The target is Nitrate ABC transporter, ATPase subunits C and D, from bacteria.

Target sequence: MSSFVEIKGIEKEFNLQDGNKNIVLKEINLDIKQGDFISLIGHSGCGKSTLLNIVAGLEKPTEGSVKVDGQLVKQPFRDRMVVFQNYSLLPWLTAWENIALFVNKAMPRKSTHERNQIIASHLEMVGLKDAANKKPSQLSGGMKQRVALARALAIQPKLLLLDEPFGALDALTRGSLQIELMRICNICHITTIMVTHDIDEALLLSDQVVMLNNGPAATIGQVLDVPLEHPRSIDMMNDPKYHVLRHEMMQFLQNQERAKYSQV

Starting nanobody, numbered sequentially along the chain: QVQLVESGGGLVQAEGSLRLSCLVSGDYSTVFAMGWYRQAPGKQREFVARILFGGNLLYADSVRGRFTISKDNSKKTLYLQMGSLQPEDTAVYYCRLDSRGEYWGQGTQVTVSS

Predicted starting complex, target first:
């Protein structure tokens, strides 16, 4: 049985103005099971976001291919929804309207009543029922991120792609949204790939953590299974397995930092 | 408030069929998932099937191909059609709705005899 997401032989290079090439990713191979939550971890600039964009179809690989549910990825499509750190909400539309724009485009054959129920249920899912008529200028960063998440999920993608989804949020807001995301992903059984630099976030949310070596020509350095029981909470810090996994991830990142200095 | 009332459980012979119903009362408009769980004696409650509000269907591997989840919005009723029943399907079956929180029914007993 083929995996749900198949990343095979991915290489990515960019042309520099001096005629040289910047190789960002090399020989990336990764298979992801349906419903799994995967985090991509590594130092800044190692190609995590480039890989995420290739899976989304937003960036074309130089070599290799990506398949999602047996379909080759060639371009962006509604099956693969990206939630960016910067929210990308339309500032002249309310929270409701931001979600409705996507729902109306993706589901033109559903009745207006049905589409309105989808929008309402997803605003409720992220706890923003009472903020539906507010525009982004009236929303906190945490509320904007909840709208962006609701918008992505409302069109029922096969794959959810998260690019530093909590990076601009304060600690309390981040913690609240992480727990809500975990609940949503469990209920929806949605396959998810998240780019993050936060070790504890990755251990809270992920079934596997994929750690990339430093660039240039970044490769997969290590893949860790996260066998912590669901639902997870801060209480997972009392589990010895948590500390072993956290230590391994910290050691990986520290070893990458030492290798960076050794390349003089 | 949302209330859930299951019905349709009972005793059935192996390879038989049974249809469970879950009547939903209260505000239906903010629910984003509806589903069935089951709990066999001495075991933990486990997922059986779920309908997401947008229409996507999810099944546990153990029931895929044998069970069908559906809903009738006009009757506010969630259904589980169970076919090719086996003794290991014996359990109390619970209806569940997900919104901001979770809502559970009282359960209905399904017993599959050999």
């Amino acid at each position: 049985m083929s995996s749900f997401v198949e990343i095979k032989g991915i290489e990515k290079e960019f042309n520099l103005q001096d005629g040289n090439k910047n190789i960002v990713l090399k020989e990336i191979n990764l298979d992801i099971k349906q419903g799994d939550f995967i985090s991509l971890i590594g130092h800044s600039g190692c190609g995590k976001s480039t890989l995420l964009n290739i899976v989304a179809g937003l960036e074309k690989p130089t070599e290799g291919s990506v398949k999602v549910d047996g379909q080759l990825v060639k371009q962006p499509f509604r099956d693969r929804m990206v939630v960016f750190q910067n929210y990308s909400l339309l500032p002249w539309l309310t929270a409701w309207e931001n979600i409705a724009l996507f729902v109306n485009k993706a589901m033109p054959r559903k009745s207006t009543h049905e589409r309105n129920q989808i929008i309402a249920s997803h605003l409720e899912m992220v706890g923003l029922k009472d903020a539906a008529n507010k525009k982004p200028s009236q929303l906190s960063g945490g509320m904007k991120q909840r709208v962006a998440l609701a918008r992505a999920l409302a069109i029922q993608p096969k794959l959810l792609l998260l690019d530093e989804p909590f990076g601009a949020l304060d600690a309390l807001t981040r913690g609240s949204l992480q727990i809500e995301l975990m609940r949503i992903c469990n209920i929806c059984h949605i396959t998810t790939i998240m780019v993050t630099h936060d070790i504890d976030e990755a251990l809270l949310l992920s079934d596997q953590v994929v750690m990339l070596n430093n660039g240039p020509a970044a490769t997969i350095g290590q893949v860790l299974d996260v066998p912590l029981e669901h639902p997870r909470s801060i209480d997972m810090m009392n589990d010895p397995k948590y500390h072993v996994l956290r230590h391994e991830m910290m050691q990986f990142l520290q070893n990458q930092e030492r290798a960076k200095y050794s390349q003089v | 408030q949302v209330q859930l009332v299951e019905s349709g459980g009972g005793l059935v012979q192996a390879e038989g069929s049974l249809r469970l119903s879950c009547l939903v009362s209260g505000d239906y408009s903010t629910v984003f998932a509806m589903g069935w769980y089951r709990q066999a004696p001495g075991k933990q409650r486990e997922f059986v099937a779920r309908i997401l509000f947008g229409g996507n269907l999810l099944y546990a591997d153990s029931v895929r191909g044998r069970f069908t989840i559906s809903k009738d919005n006009s009757k506010k009723t969630l259904y589980l059609q169970m076919g090719s029943l086996q003794p290991e399907d014996t359990a109390v079956y619970y209806c569940r709705l997900d919104s901001r929180g979770e809502y559970w029914g009282q359960g209905t007993q399904v017993t599959v005899s050999s």

All structures and outcomes here were computed, and none was checked by experiment.

## Variant 1: Leu58Val

Against the starting design, Leu58Val likely lost on binding. Leu58, in CDR2, had rested against the target's His189. The valine variant had no reliable pose, so contacts could not explain the result, and the starting design stayed.

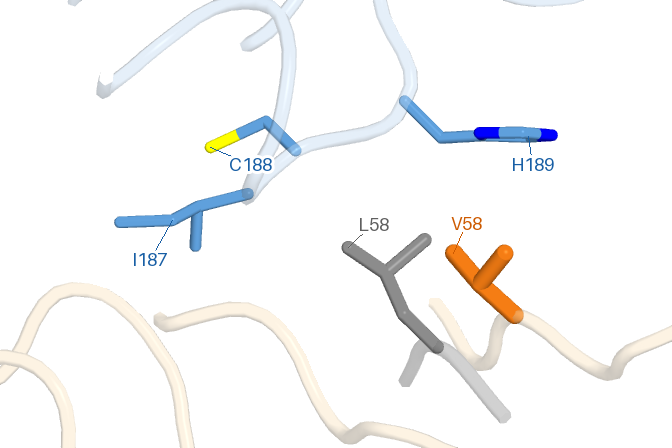
Leu58Val near target Ile187, Cys188 and His189, with the old side chain gray, the new one orange and target residues blue. Only one of the repeated predictions is pictured each time, with dashes for its possible hydrogen bonds; the description keeps to bonds found in a majority of the models.

## Variant 2: Phe53Val and Leu58Ala

Phe53Val with Leu58Ala was a large predicted improvement. In CDR2, Val53 kept the ring's contacts with target Ile118 and Ser121 but not Gln117, while Ala58 still reached His189. In CDR1, Val31 gained a backbone hydrogen bond to target Ser121, and Phe32 added His122 and Cys188. The smaller side chains may have let the loops settle closer. Both edits were carried forward.

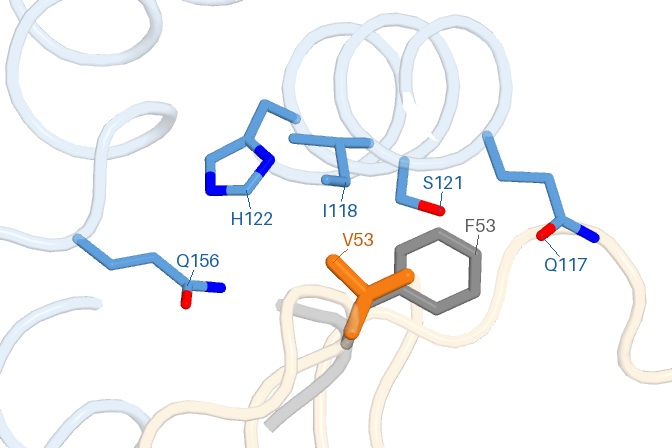
Phe53Val with target Gln117, Ile118, Ser121, His122 and Gln156.

## Variant 3: Thr30Lys and Asp98Val

The modelled effect of Thr30Lys with Asp98Val, judged against the best design so far, was a large reduction in binding. Lys30 turned a CDR1 packing contact with target Glu124 into a salt bridge, and CDR3's Val98 lay against Ile187 as aspartate had. However, Val31 lost its bond to target Ser121 and Phe32 left Ile187, which may have outweighed the new charge pair.

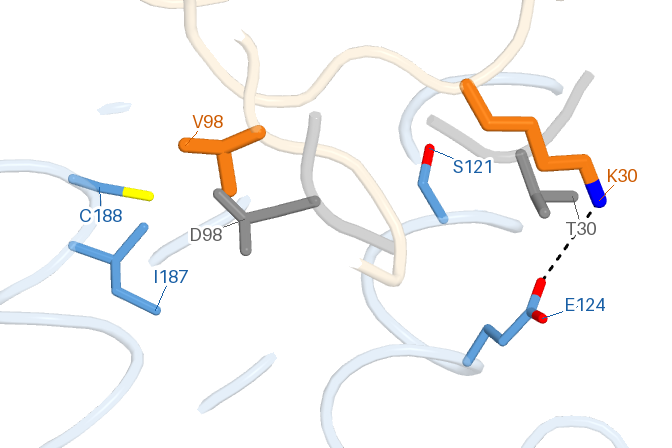
Thr30Lys and Asp98Val with target Ser121, Glu124, Ile187 and Cys188.

## Variant 4: Thr30Ser and Arg50Thr

The Thr30Ser and Arg50Thr variant was expected to lose affinity. Ser30 touched target Ser121 instead of Glu124. CDR2's Arg50 had lain against target Cys188 and hydrogen-bonded to its backbone, whereas threonine only grazed that stretch. Lost reach was a plausible cause, though the edits were not separated.

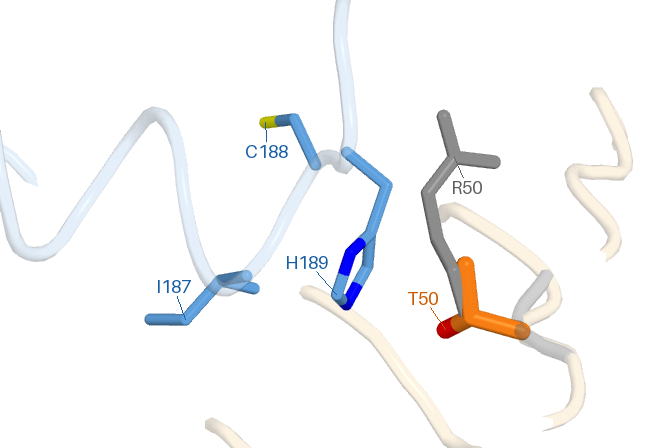
Arg50Thr with target Ile187, Cys188 and His189.

## Variant 5: Gly55Tyr and Tyr59Met

With Gly55Tyr and Tyr59Met, the binder underperformed the best design so far in the prediction. These CDR2 positions had only brushed target Gln156 and His189. Tyr55 now skimmed Lys110, and Met59 found no lasting partner. The cost may have been indirect, since Arg50 let go of target Cys188 and framework Phe47 left His189.

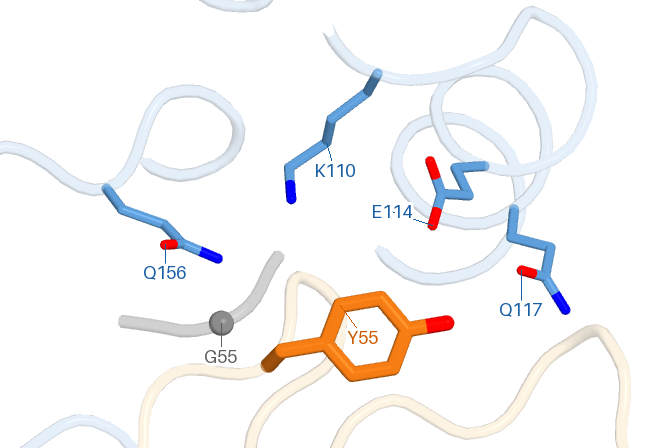
Gly55Tyr with target Lys110, Glu114, Gln117 and Gln156.

## Variant 6: Asp98Glu and Arg100Lys

Against the best design so far, Asp98Glu with Arg100Lys likely lost on binding. The longer Glu98 stayed on target Ile187 and added a salt bridge to Arg183. CDR3's Arg100, despite nearby positive charges, had made a salt bridge with target Glu180 and a hydrogen bond to the Met125 backbone. Lysine made neither and sat near the target's like-charged Lys129, perhaps making this a poor trade.

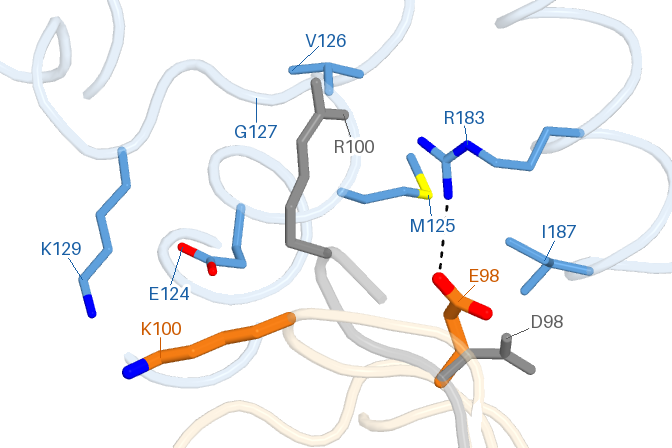
Arg100Lys and Asp98Glu with target Glu124, Met125, Lys129, Arg183 and Ile187.

## Variant 7: Asp98Asn

Asp98Asn was a neutral change in predicted binding. The similarly shaped amide kept the contact with target Ile187. CDR3's Arg96 gained a hydrogen bond to target Asn186, while Arg100 lost its bond to Met125 and Ala58 left His189. These shifts may have cancelled out, and the edit was not kept.

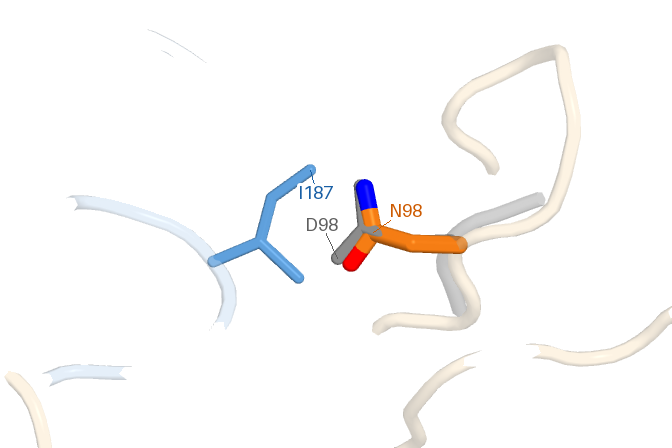
Asp98Asn with target Ile187.

## Variant 8: Val31Ile

The computed effect of Val31Ile on binding was an improvement. Ile31 hardly touched target Ser121, to which Val31's backbone had been hydrogen-bonded. Instead, Thr30 and Phe32 settled against that serine and Val53 reached target Gln117, although some contacts elsewhere lapsed. The larger side chain may have helped by positioning its CDR1 neighbours. The edit was carried forward.

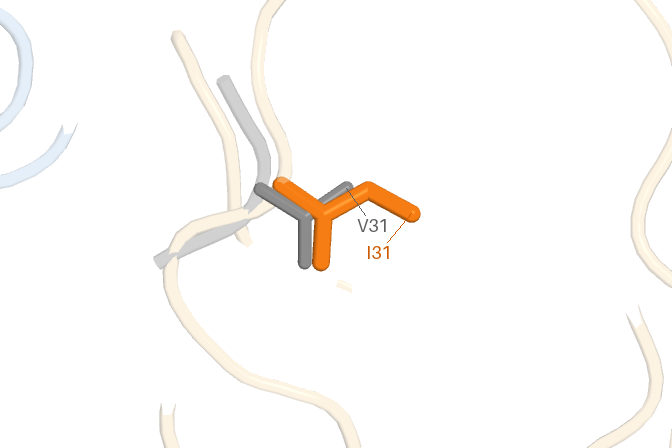
Val31Ile, with no target residue close enough to be drawn.

## Variant 9: Ser29Arg and Gly54Trp

The Ser29Arg and Gly54Trp variant was expected to roughly match the affinity of the best design so far. In CDR1, Arg29 gave up serine's hydrogen bond to target Glu124 and approached the positive Lys129. In CDR2, Trp54 kept glycine's backbone bond to target Lys110 and spread across Met107, Ile118, His122, Ala154, Gln156 and Cys188. The pose shifted and both framework contacts, from Gln44 and Phe47, were lost, possibly offsetting the added packing. Neither edit was kept.

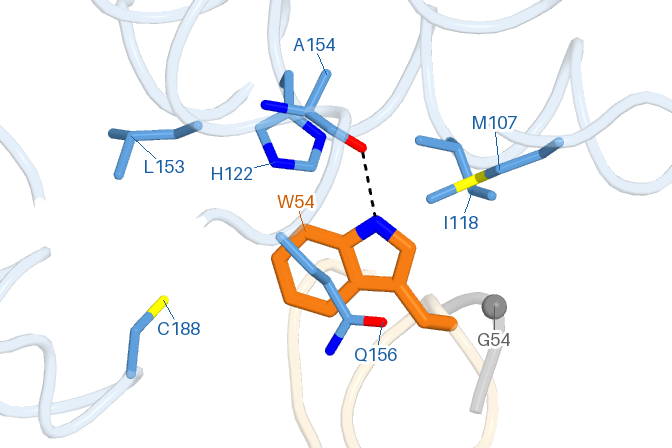
Gly54Trp with target Met107, Ile118, His122, Ala154, Gln156 and Cys188.

## Variant 10: Phe32Gly and Asp98Phe

With Phe32Gly and Asp98Phe, the modelled binder fell far short of the best design so far. Phe32 had filled a largely hydrophobic patch formed by target Ser121, His122, Met125, Ile187 and Cys188, which glycine scarcely touched. Phe98 covered part of that surface, plus Ile184, but a ring from CDR3 apparently could not replace the one from CDR1.

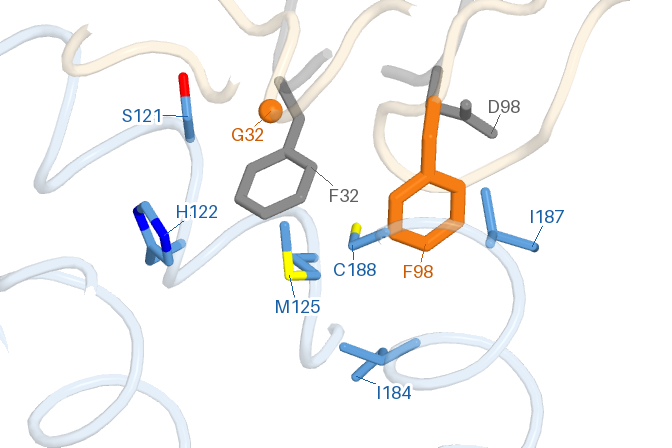
Phe32Gly and Asp98Phe with target Ser121, His122, Met125, Ile184, Ile187 and Cys188.

## Variant 11: Asn56Gly

Against the best design so far, Asn56Gly likely lost on binding. CDR2's Asn56 had leaned on target Gln156, while glycine offered a backbone hydrogen bond instead. Framework Gln44 also left target Glu229. Reduced packing or a floppier loop could account for the loss.

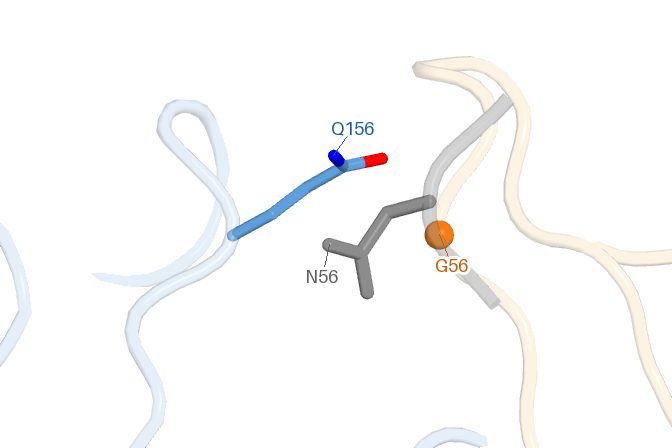
Asn56Gly with target Gln156.

## Variant 12: Asp98Asn

Asp98Asn, now alongside Ile31, was a predicted setback. Asn98 stayed on target Ile187, and Arg96 joined it there. However, Thr30 left target Ser121, Phe32 left His122 and Gln44 left Glu229. The earlier tie suggested that this edit's effect depended on the surrounding sequence.

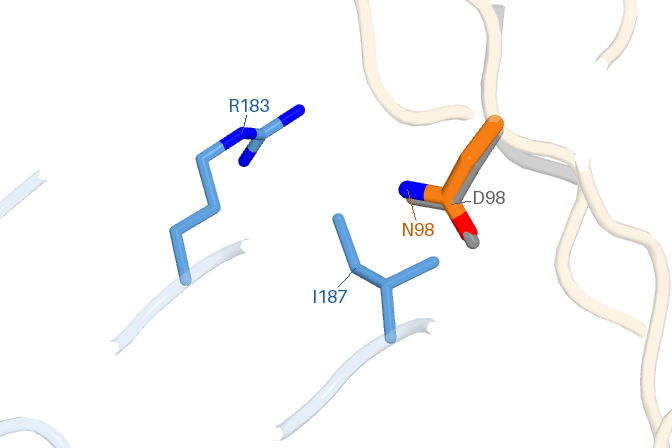
Asp98Asn with target Arg183 and Ile187.

## Variant 13: Ser29Gly and Asp98Asn

The predicted effect of Ser29Gly with Asp98Asn, judged against the best design so far, was an improvement. Gly29 gave up the hydrogen bond to target Glu124 and had no steady partner, while Asn98 and Arg96 again lay against Ile187. Only Gly29 distinguished this variant from the previous one, so it helped, at least alongside Asn98. The contacts did not show why, though glycine may have relaxed CDR1. Both edits were carried forward.

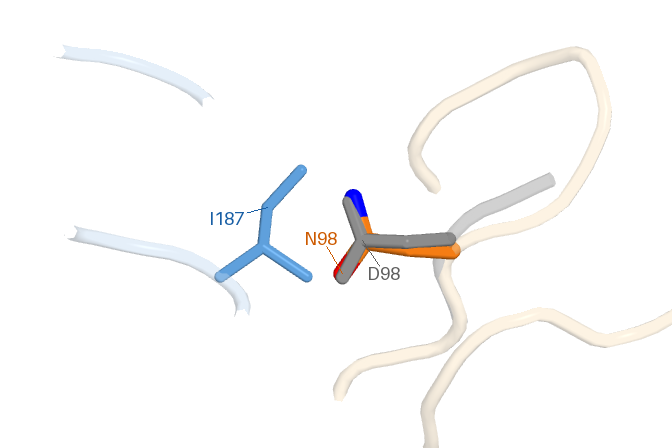
Asp98Asn with target Ile187.

## Variant 14: Val53Pro and Asn98Asp

The Val53Pro and Asn98Asp variant was expected to lose much affinity. Val53 had touched target Ile118 and made a backbone hydrogen bond to Gln156. Proline, which is rigid and lacks a backbone NH, lay on Met125 and Cys188 instead, while Asp98 stayed on Ile187. The pose shifted and Phe32 lost target Ser121, His122 and Cys188, suggesting that proline had displaced it.

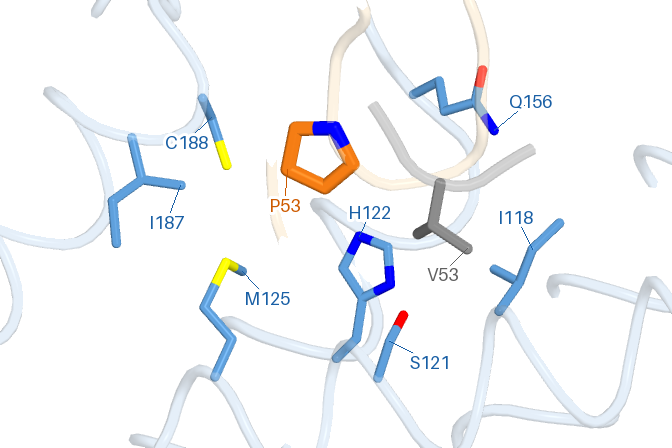
Val53Pro with target Ile118, Met125, Gln156 and Cys188.

## Variant 15: Asn56Gln and Arg96Gln

With Asn56Gln and Arg96Gln, the binder greatly underperformed the best design so far in the prediction. Gln56 kept its packing on target Gln156 and added hydrogen bonds there and to the Pro157 backbone, but Val53 lost its bond to Gln156. The shorter Gln96 lost arginine's hydrogen bond to target Asn186 and its contact with Ile187. That seemed the likelier cause, though neither edit was tested alone.

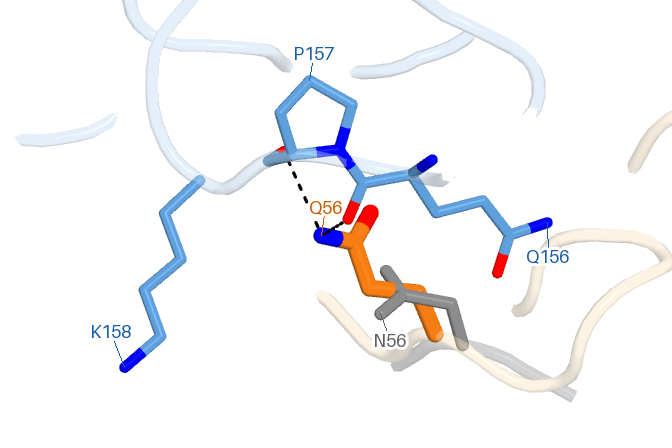
Asn56Gln with target Gln156, Pro157 and Lys158.

## Variant 16: Phe32Val and Asn98Tyr

Against the best design so far, Phe32Val with Asn98Tyr likely lost heavily on binding. Val32 reached target Ser121 and Met125 but no longer His122, Ile187 or Cys188. Tyr98 stayed on target Ile187 and hydrogen-bonded to Arg183, while Arg96 left Ile187. As with Gly32, the patch was probably underfilled, although both variants also put a ring at position 98.

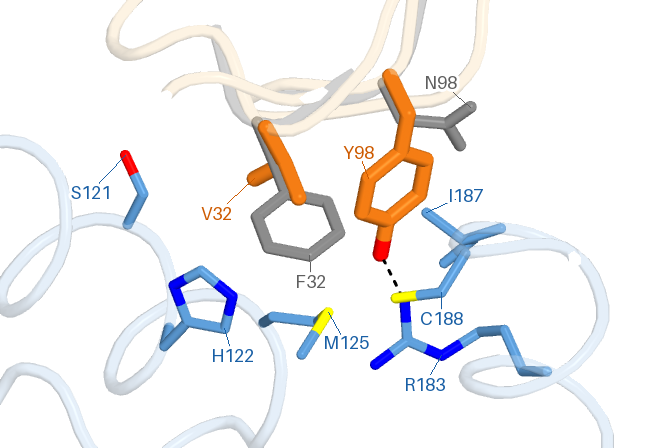
Phe32Val and Asn98Tyr with target Ser121, His122, Met125, Arg183, Ile187 and Cys188.

## Variant 17: Glu102Leu

Glu102Leu was a large predicted setback. Neither side chain at this CDR3 position held a steady contact with the target. Arg96 left target Ile187 and bonded to the Asn186 backbone, and Leu52 left Cys188. Glutamate may have supported the loop from within, but the contacts did not explain so large a loss.

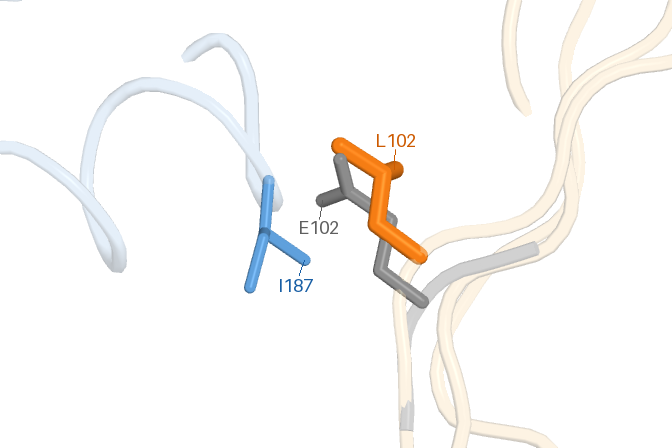
Glu102Leu with target Ile187.

## The overall best design

Variant 13 was the best, with a confidently modelled interface and predicted binding far better than the start. It carried Ser29Gly, Val31Ile, Phe53Val, Leu58Ala and Asp98Asn.

Final sequence: QVQLVESGGGLVQAEGSLRLSCLVSGDYGTIFAMGWYRQAPGKQREFVARILVGGNLAYADSVRGRFTISKDNSKKTLYLQMGSLQPEDTAVYYCRLNSRGEYWGQGTQVTVSS

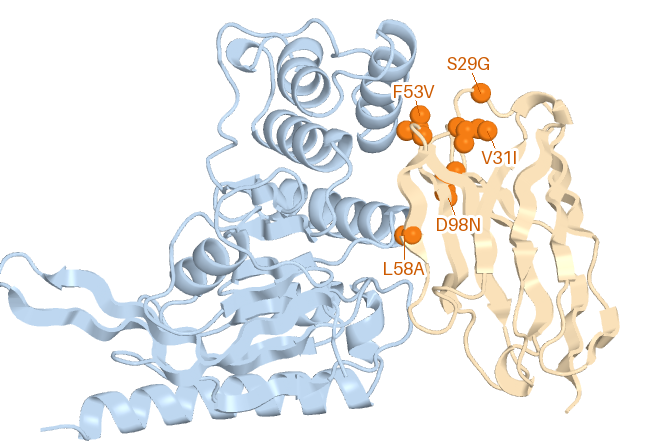
The whole final complex, with the target pale blue, the binder pale orange and side chains that differ from the start as orange spheres.

## What this target wants

The predictions favored a large aromatic at binder position 32, covering target Ser121, His122, Met125, Ile187 and Cys188. Beside it, they favored long arginines, with Arg50 reaching the target's Cys188 backbone and Arg96 reaching Asn186 and Ile187. Evidence for all three came from paired edits.

In CDR2, they favored compact Val53 against target Ile118, paired with Ala58, and Asn56 against Gln156. Binder Leu52, the Gly54 backbone and framework Gln44, Phe47 and Arg64 completed the modelled interface. Positions with little direct contact also mattered: Ile31, Glu102 and the pairing of Gly29 with Asn98 were all preferred.

The predictions argued against shrinking Phe32, shortening the arginines, proline at 53, glycine at 56 and leucine at 102. Every variant with a hydrophobic or aromatic residue at 98 also fared badly, though always with a second edit. New salt bridges and extra packing brought no predicted gain when established contacts were lost along the way.